Interviewer: The site on CmtR, an HTH-type transcriptional regulator from Citricoccus, mixes oily leucines, methionines and valines with charged arginines and aspartates. A binder has to cover the former without stranding the latter away from water or a partner.

The target sequence is: MLTIATRLDVMHRLGRAMADPTRSRILLSLLECPGYPAELARDLGLSRSNVSNHLTCLRDCGIVAVAPEGRRTRYAIADAHLTRALTALVEVTLAVDASAPCMDPGCSVPGCCDAAQAAS

The starting minibinder, 87 residues long, is: SPISSSLSEEERERMARQYAKAAQEILKKIDENLDEDVEDELLALALAMAIMGAYLEESKSKKLRELKEKLQKEMMKKIDEYLKKKS

Predicted starting complex, target first:
Amino acid sequence: MLTIATRLDVMHRLGRAMADPTRSRILLSLLECPGYPAELARDLGLSRSNVSNHLTCLRDCGIVAVAPEGRRTRYAIADAHLTRALTALVEVTLAVDASAPCMDPGCSVPGCCDAAQAAS
Amino acid sequence: SPISSSLSEEERERMARQYAKAAQEILKKIDENLDEDVEDELLALALAMAIMGAYLEESKSKKLRELKEKLQKEMMKKIDEYLKKKS
């Protein structure tokens, strides 16, 4: 495991890139299948320039790869290890509903359950 | 260049809490599967912690930052244990 320190640095950069809801939605779409900027923009309800800027950021961080495909450019997750890490995270994150108040009586996360109790 | 965000502080803290809970769940999975190869789980944990940290960079919540530091120490302990097992 000579490369785990390098992988931790990549995960840190990926995390900073993902701390944007729009880039996270783009990454989730690419996790299901490779995609094109125009289709991502249409499917996510974003402008093409917005999607292209986010894809450029993800490419420069080493998170997505670009392949020419005729007149179009296809984007995909750059590495199978990234795909597996993202899949594992998504599976845990899907079990935690970010839009709903926390109803877990055993939750110890600060401020997490106060809104749920207030909303009753 | 740093990632620009238009999210409010409340929204950033909500996202940070979500990824803190995800990190706690991944740590539990690692503990429950001590005899298995947990490399993917460790990478997912590192990613969750990095996302949490990014959402907290401008946060005023000392409690969430303290939780992040605690979780980061637990993560580093699991990484060290994993590296000893693989050496």
């Amino acid at each position: 495991m000579l490369t785990i320190a390098t992988r931790l640095d990549v995960m840190h950069r990926l995390g900073r890139a993902m701390a944007d809801p729009t880039r996270s939605r783009i990454l989730l779409s690419l996790l299901e299948c490779p995609g094109y900027p125009a289709e991502l923009a249409r499917d996510l309800g974003l402008s093409r320039s917005n999607v292209s800027n986010h894809l450029t950021c993800l490419r420069d961080c080493g998170i997505v790869a670009v392949a020419p495909e005729g007149r179009r450019t296809r984007y995909a997750i750059a590495d199978a290890h990234l795909t597996r890490a993202l899949t594992a995270l998504v599976e845990v994150t899907l079990a935690v509903d970010a839009s709903a108040p926390c109803m877990d009586p055993g939750c110890s996360v600060p401020g997490c359950c106060d809104a749920a109790q207030a909303a009753s | 260049s740093p990632i620009s965000s238009s999210l409010s502080e409340e929204e950033r803290e909500r996202m940070a809490r979500q990824y803190a809970k995800a990190a706690q769940e991944i740590l539990k999975k690692i503990d429950e599967n001590l005899d298995e190869d947990v490399e993917d789980e460790l990478l997912a944990l590192a990613l969750a912690m990095a996302i949490m940290g990014a959402y907290l960079e401008e946060s005023k919540s000392k409690k969430l930052r303290e939780l992040k530091e605690k979780l980061q120490k637990e993560m580093m302990k699991k990484i060290d244990e994993y590296l000893k097992k693989k050496s």

How is each mutant judged?

Designer: Against the best design so far, which we call the reference. All structures and effects come from comparing computer predictions of the complex, and none is measured. Mutations are always in the binder.

Interviewer: Loop residue Leu7 rests on target Pro21, and Ile51 in helix 2 meets target Gly15 and Met18. With Leu7→Phe + Ile51→Thr, would the binder hold on more firmly?

Designer: No, less firmly, according to the prediction, which finds no reliable docking position. Threonine may be too small and polar for that patch, or phenylalanine too bulky for its own, but the pair cannot separate them.

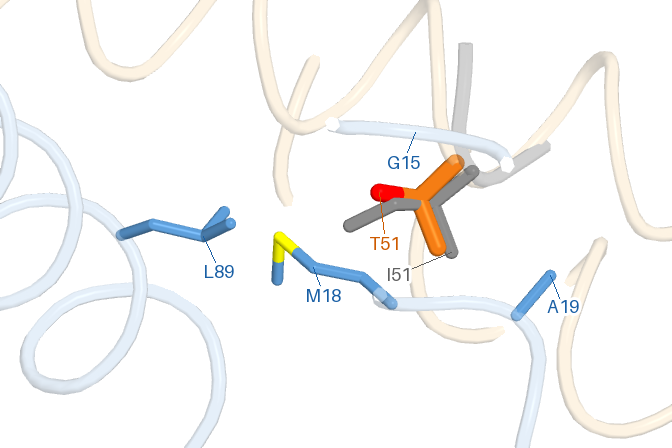
Ile51→Thr near target Gly15, Met18 and Ala19, with the old side chain gray, the new one orange and target residues blue. The close-ups each come from a single predicted structure, whose polar contacts are dashed; only those that persist from model to model count as bonds in the text.

Interviewer: In helix 2, Ala44 sits against target Ala88 and Leu89, while Ala48 grazes that same leucine. Does Ala44→Leu + Ala48→Gly improve binding?

Designer: No, predicted binding is worse, and the binder's placement becomes uncertain. Leucine could crowd a close approach between helices, while glycine could make helix 2 less stable.

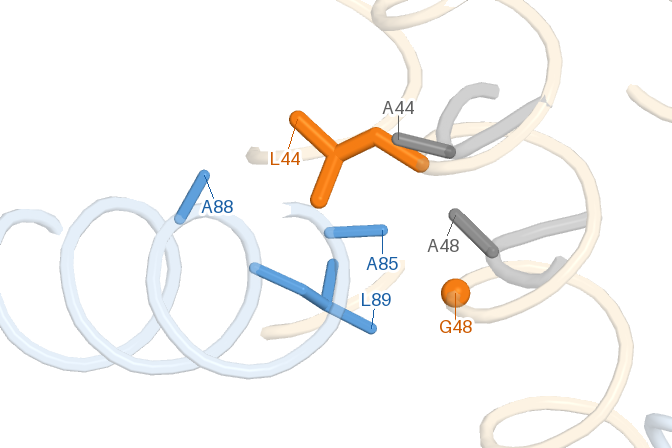
Ala44→Leu + Ala48→Gly beside target Ala85, Ala88 and Leu89.

Interviewer: Take Ala48 alone, with its faint contact to target Leu89. Does Ala48→Glu damage binding?

Designer: It does; modelled binding suffers, and the start remains the reference. No dependable complex emerges, though a negative charge beside a leucine would plausibly lose water without gaining a partner.

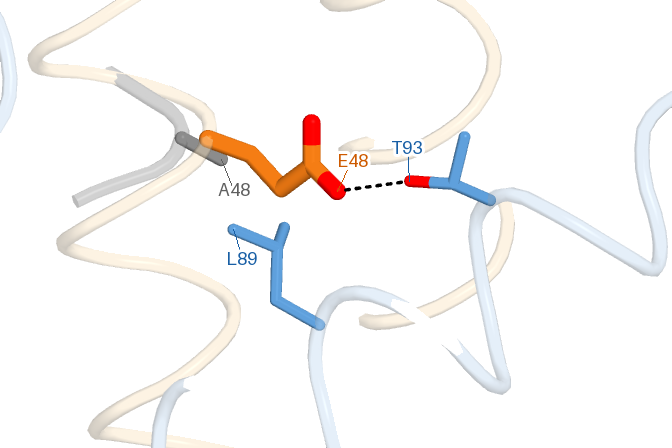
Ala48→Glu with target Leu89 and Thr93.

Interviewer: Gln18 in helix 1 only brushes target Thr93. Compared with the reference, has Gln18→Phe improved binding?

Designer: Yes, predicted binding has improved, and this mutant becomes the reference. The ring lies against target Thr93, Val96 and Asp97, probably burying surface that the polar glutamine leaves uncovered. Elsewhere, binder Gln24 gains a hydrogen bond to target Ser108, and binder Leu64 meets target Pro110.

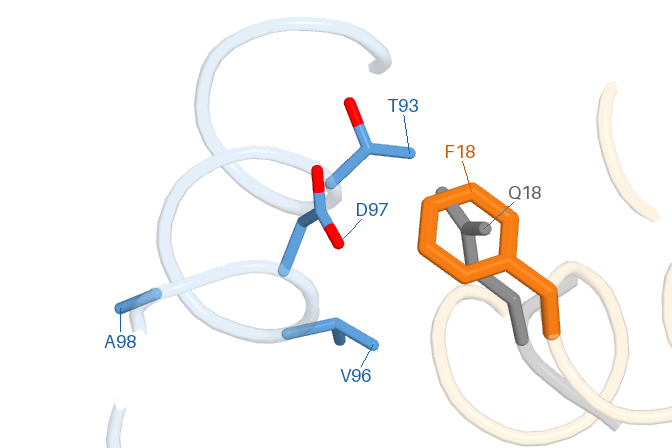
Gln18→Phe with target Thr93, Val96, Asp97 and Ala98.

Interviewer: Leu47 in helix 2 reaches a hydrophobic cluster of target Leu14, Met18, Leu86 and Leu89. Does Leu47→Val gain or lose affinity?

Designer: It loses predicted affinity and is set aside. Valine keeps target Leu14 and Leu89 but no longer reaches Met18 or Leu86, suggesting that the shorter side chain fills the cluster less completely.

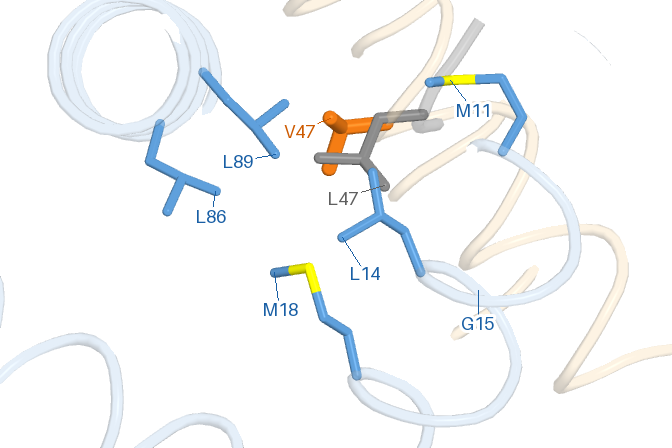
Leu47→Val among target Leu14, Met18, Leu86 and Leu89.

Interviewer: In that same cluster, does Leu47→Phe make a stronger or weaker binder than the reference?

Designer: Far weaker, as computed, with no trustworthy arrangement of the chains. Phenylalanine is hydrophobic too, so the likely trouble is shape: a broad, rigid ring may not fit where a branched chain does.

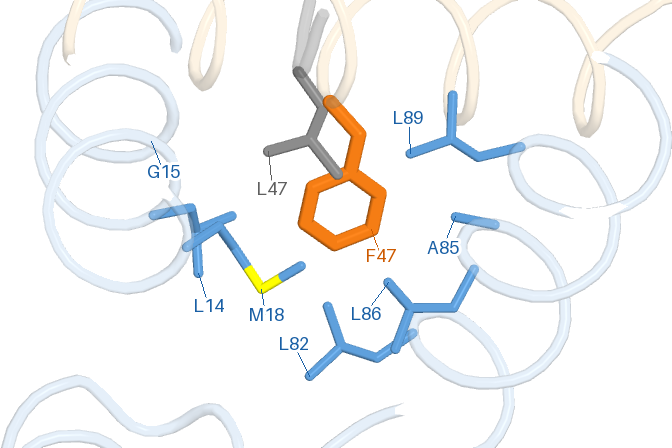
Leu47→Phe among target Leu14, Met18, Ala85, Leu86 and Leu89.

Interviewer: Ser1 in the opening loop skims target Arg16, and Lys29 in helix 1 skims target Val92. Would Ser1→Glu + Lys29→Tyr give a firmer hold?

Designer: No, the expected hold is much looser. The new complex is too uncertain to read, and such light original contacts do not explain so large a loss.

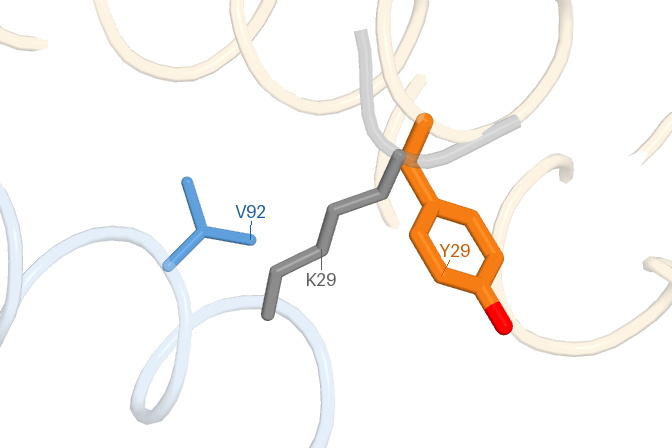
Lys29→Tyr beside target Val92.

Interviewer: Glu57 in helix 2 forms a salt bridge with target Arg16, and Ile79 in helix 3 leans on target Leu8. Does Glu57→Leu + Ile79→Arg improve binding?

Designer: No, it makes predicted binding far worse and leaves the docking unresolved. One mutation removes a charge partner, and the other puts a charge against an oily side chain. Either could be responsible.

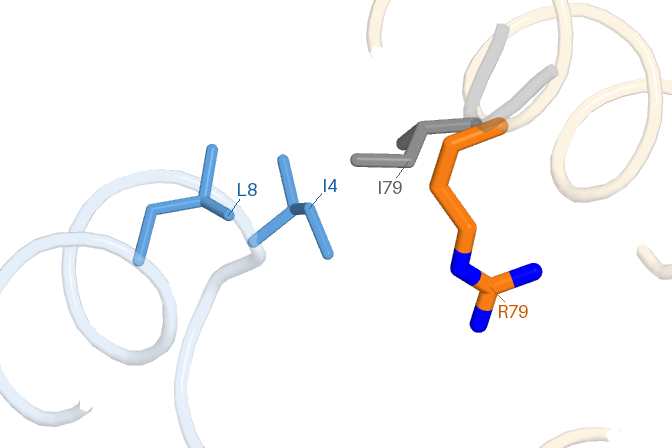
Ile79→Arg, laid onto the earlier design's pose, near target Ile4 and Leu8.

Interviewer: Loop residue Ile3 now lies against target Asp20, and Leu47 still contacts target Leu14, Met18, Leu86 and Leu89. Assess whether Ile3→Ser + Leu47→Val damages binding.

Designer: It doesn't; computed binding improves, and both mutations enter the reference. Yet Ser3 hardly reaches target Asp20, Val47 retains only target Leu14, and binder Ala54 loses target Arg16, so the contacts do not explain the gain. Since Leu47→Val alone is unfavorable, serine makes the difference in this pairing, perhaps because a small polar group suits a neighboring aspartate better than isoleucine does.

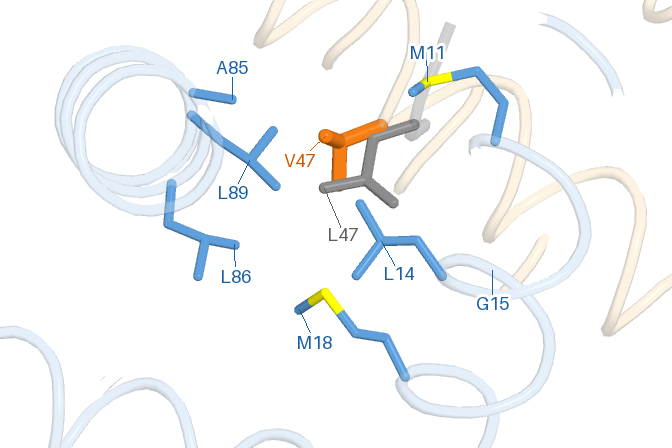
Leu47→Val with target Met11, Leu14, Met18, Leu86 and Leu89.

Interviewer: Gln24 in helix 1 has that hydrogen bond to target Ser108. Against the new reference, has Gln24→Met improved binding?

Designer: No, predicted binding has declined sharply, and the binder cannot be placed with confidence. Methionine is similar in length but lacks the amide, so losing the hydrogen bond is a plausible cause.

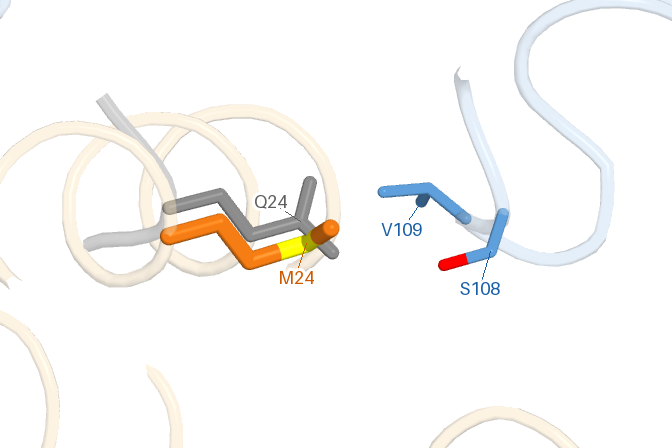
Gln24→Met near target Ser108 and Val109.

Interviewer: Loop residue Ser4 has no consistent target contact, while Lys28 in helix 1 forms a salt bridge with target Asp104. Does Ser4→Tyr + Lys28→His gain or lose affinity?

Designer: It loses a great deal of modelled affinity, with no settled binding geometry. Histidine, shorter and mostly uncharged, would probably weaken the salt bridge, but the bulky tyrosine may also contribute.

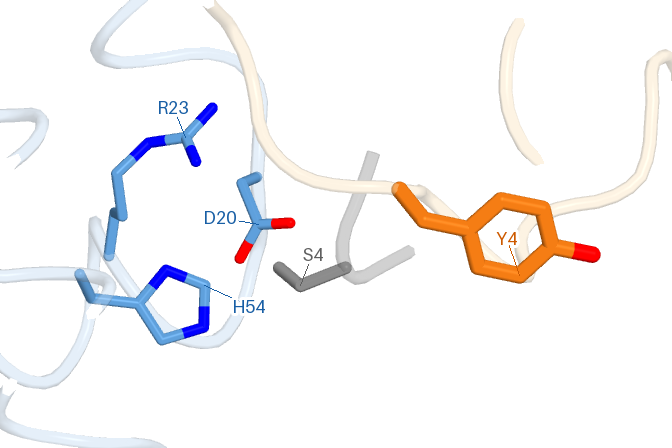
Ser4→Tyr near target Asp20, Arg23 and His54.

Interviewer: Ile26 in helix 1 presses against target Val92. Is the Ile26→Leu mutant a stronger or weaker binder?

Designer: Stronger in the prediction, so it becomes the reference. Leu26 still meets target Val92, binder Glu25 now joins it there, and binder Tyr82 picks up target Ile4. Moving the branch away from the backbone generally favors a helix, and here it may let neighboring residues settle more closely.

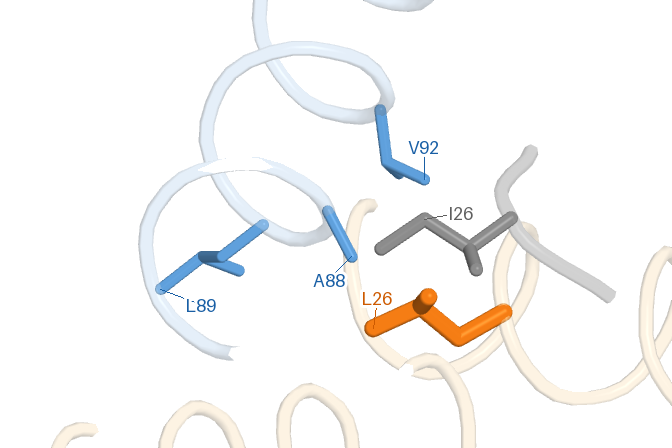
Ile26→Leu with target Ala88, Leu89 and Val92.

Interviewer: Next door, Glu25 touches target Val92. With Glu25→Phe, would the binder hold on more firmly?

Designer: No, less firmly, as modelled, so glutamate stays. Phe25 reaches target Val92 and Val96, and binder Ala54 regains target Arg16. Those added contacts do not account for the decline; touching more of the target need not make a better design.

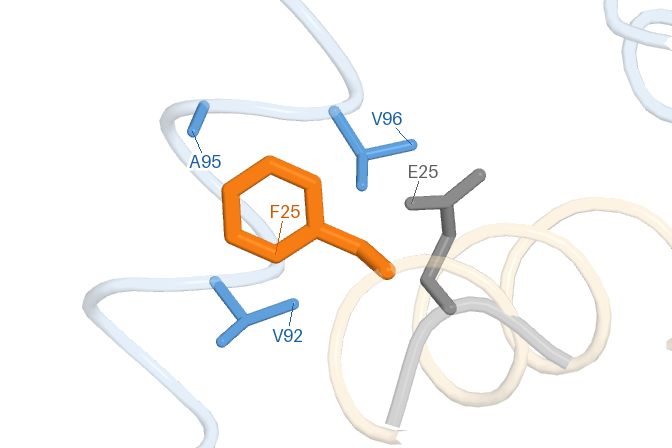
Glu25→Phe beside target Val92, Ala95 and Val96.

Interviewer: In helix 2, Leu43 covers target Arg7, Leu8 and Met11, while Val47 now meets target Met11, Leu14 and Leu89. Does Leu43→Gly + Val47→Ile improve binding?

Designer: No, it is predicted to be roughly neutral, and the reference stands. Gly43 gives up leucine's contacts and only grazes target Ala85, while Ile47 keeps valine's and adds target Ala85 and Leu86. A gain at one position may offset a loss at the other.

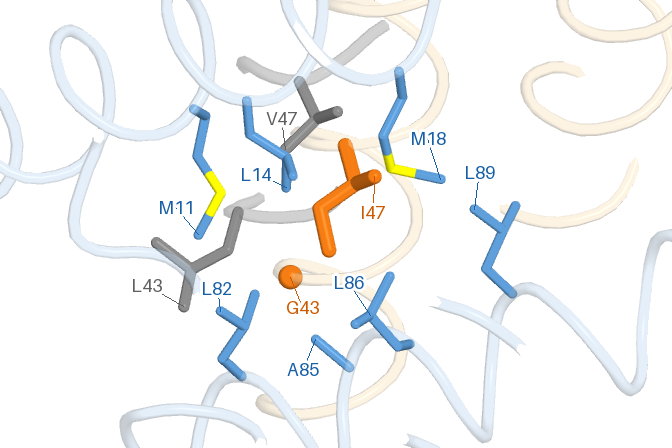
Leu43→Gly + Val47→Ile among target Met11, Leu14, Ala85, Leu86 and Leu89.

Interviewer: Glu25 rests on target Val92, and Ala50 in helix 2 faces target His12 and Gly15. Does Glu25→Val + Ala50→Trp damage binding?

Designer: It does; computed binding suffers badly. Both positions keep their partners, but binder Tyr82 loses target Ile4. Tryptophan may wedge the helices apart, though losing the glutamate could matter as well, as it may with Glu25→Phe.

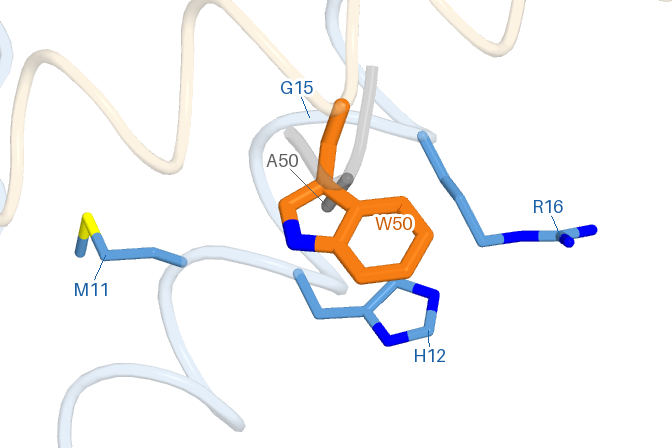
Ala50→Trp with target Met11, His12, Gly15 and Arg16.

Interviewer: Leu26 contacts target Val92, and Ile51 spans target Gly15, Met18 and Ala19. Relative to the reference, has Leu26→Val + Ile51→Ser improved binding?

Designer: No, expected binding has declined steeply, and no convincing complex forms. Both mutations remove hydrophobic bulk. The earlier threonine mutant also suggests that position 51 dislikes small polar residues, but neither mutant isolates it.

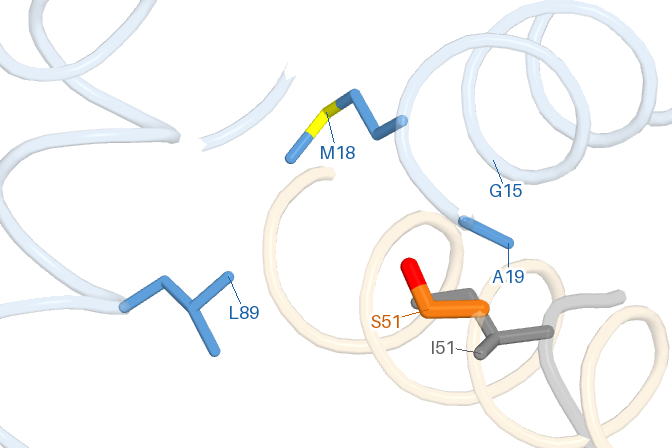
Ile51→Ser near target Gly15, Met18, Ala19 and Leu89.

Interviewer: Ala44 still sits against target Ala88 and Leu89. Does Ala44→Leu by itself gain or lose affinity?

Designer: It loses heavily in predicted affinity, and its position on the target is unclear. With no accompanying glycine, leucine alone is enough to harm this reference, most likely because the gap has room for little more than a methyl group.

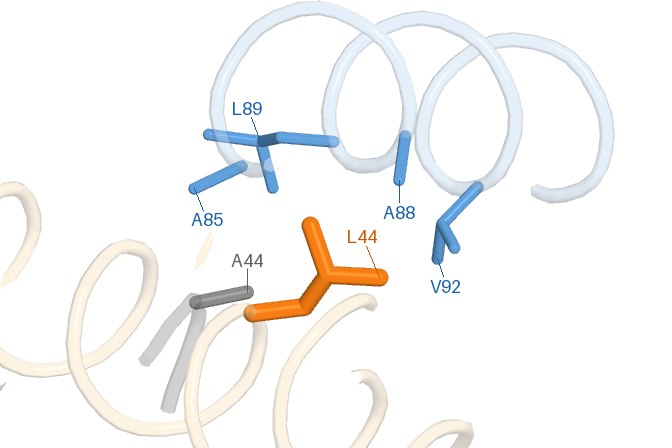
Ala44→Leu beside target Ala85, Ala88, Leu89 and Val92.

Interviewer: Which design comes out best overall?

Designer: The one carrying Ile3→Ser + Gln18→Phe + Ile26→Leu + Leu47→Val. It is predicted to bind far better than the start, and its interface is modelled with confidence.

Its sequence is: SPSSSSLSEEERERMARFYAKAAQELLKKIDENLDEDVEDELLALAVAMAIMGAYLEESKSKKLRELKEKLQKEMMKKIDEYLKKKS

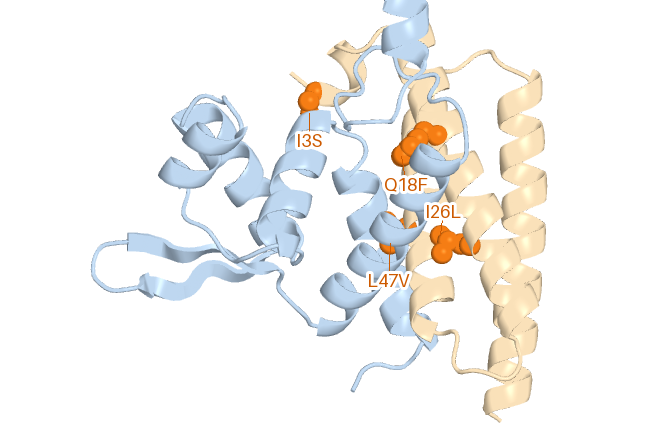
The whole final complex, with the target pale blue, the binder pale orange and side chains that differ from the start as orange spheres.

Interviewer: So what does this target want from a binder?

Designer: The predictions favor a closely fitted hydrophobic face on helix 2, formed by Leu43, Ala44, Val47, Ala50 and Ile51, against the target helices bearing Met11 and Leu89. Position 44 should stay small, and probably 50 too, while 51 seems to need hydrophobic bulk. Position 47 accepts branched aliphatic side chains, depending on the accompanying mutations. On helix 1, they favor Phe18 over target Thr93 and Asp97, and Leu26 against target Val92. Helix 3 covers target Ile4 and Leu8 with Ile79, Tyr82 and Leu83.

Around that core, the favored design stays polar. Binder Ser3 ends up hydrogen bonded to target Asp20, and binder Glu39 and Asp40 form salt bridges with target Arg7 and Arg84, though no mutant tests those bridges. Among binder changes, the clearest ones to avoid are leucine at 44, phenylalanine at 25 or 47, glutamate at 48 and methionine at 24. Paired mutations also caution against a charge at 79 and against giving up Lys28 or Glu57.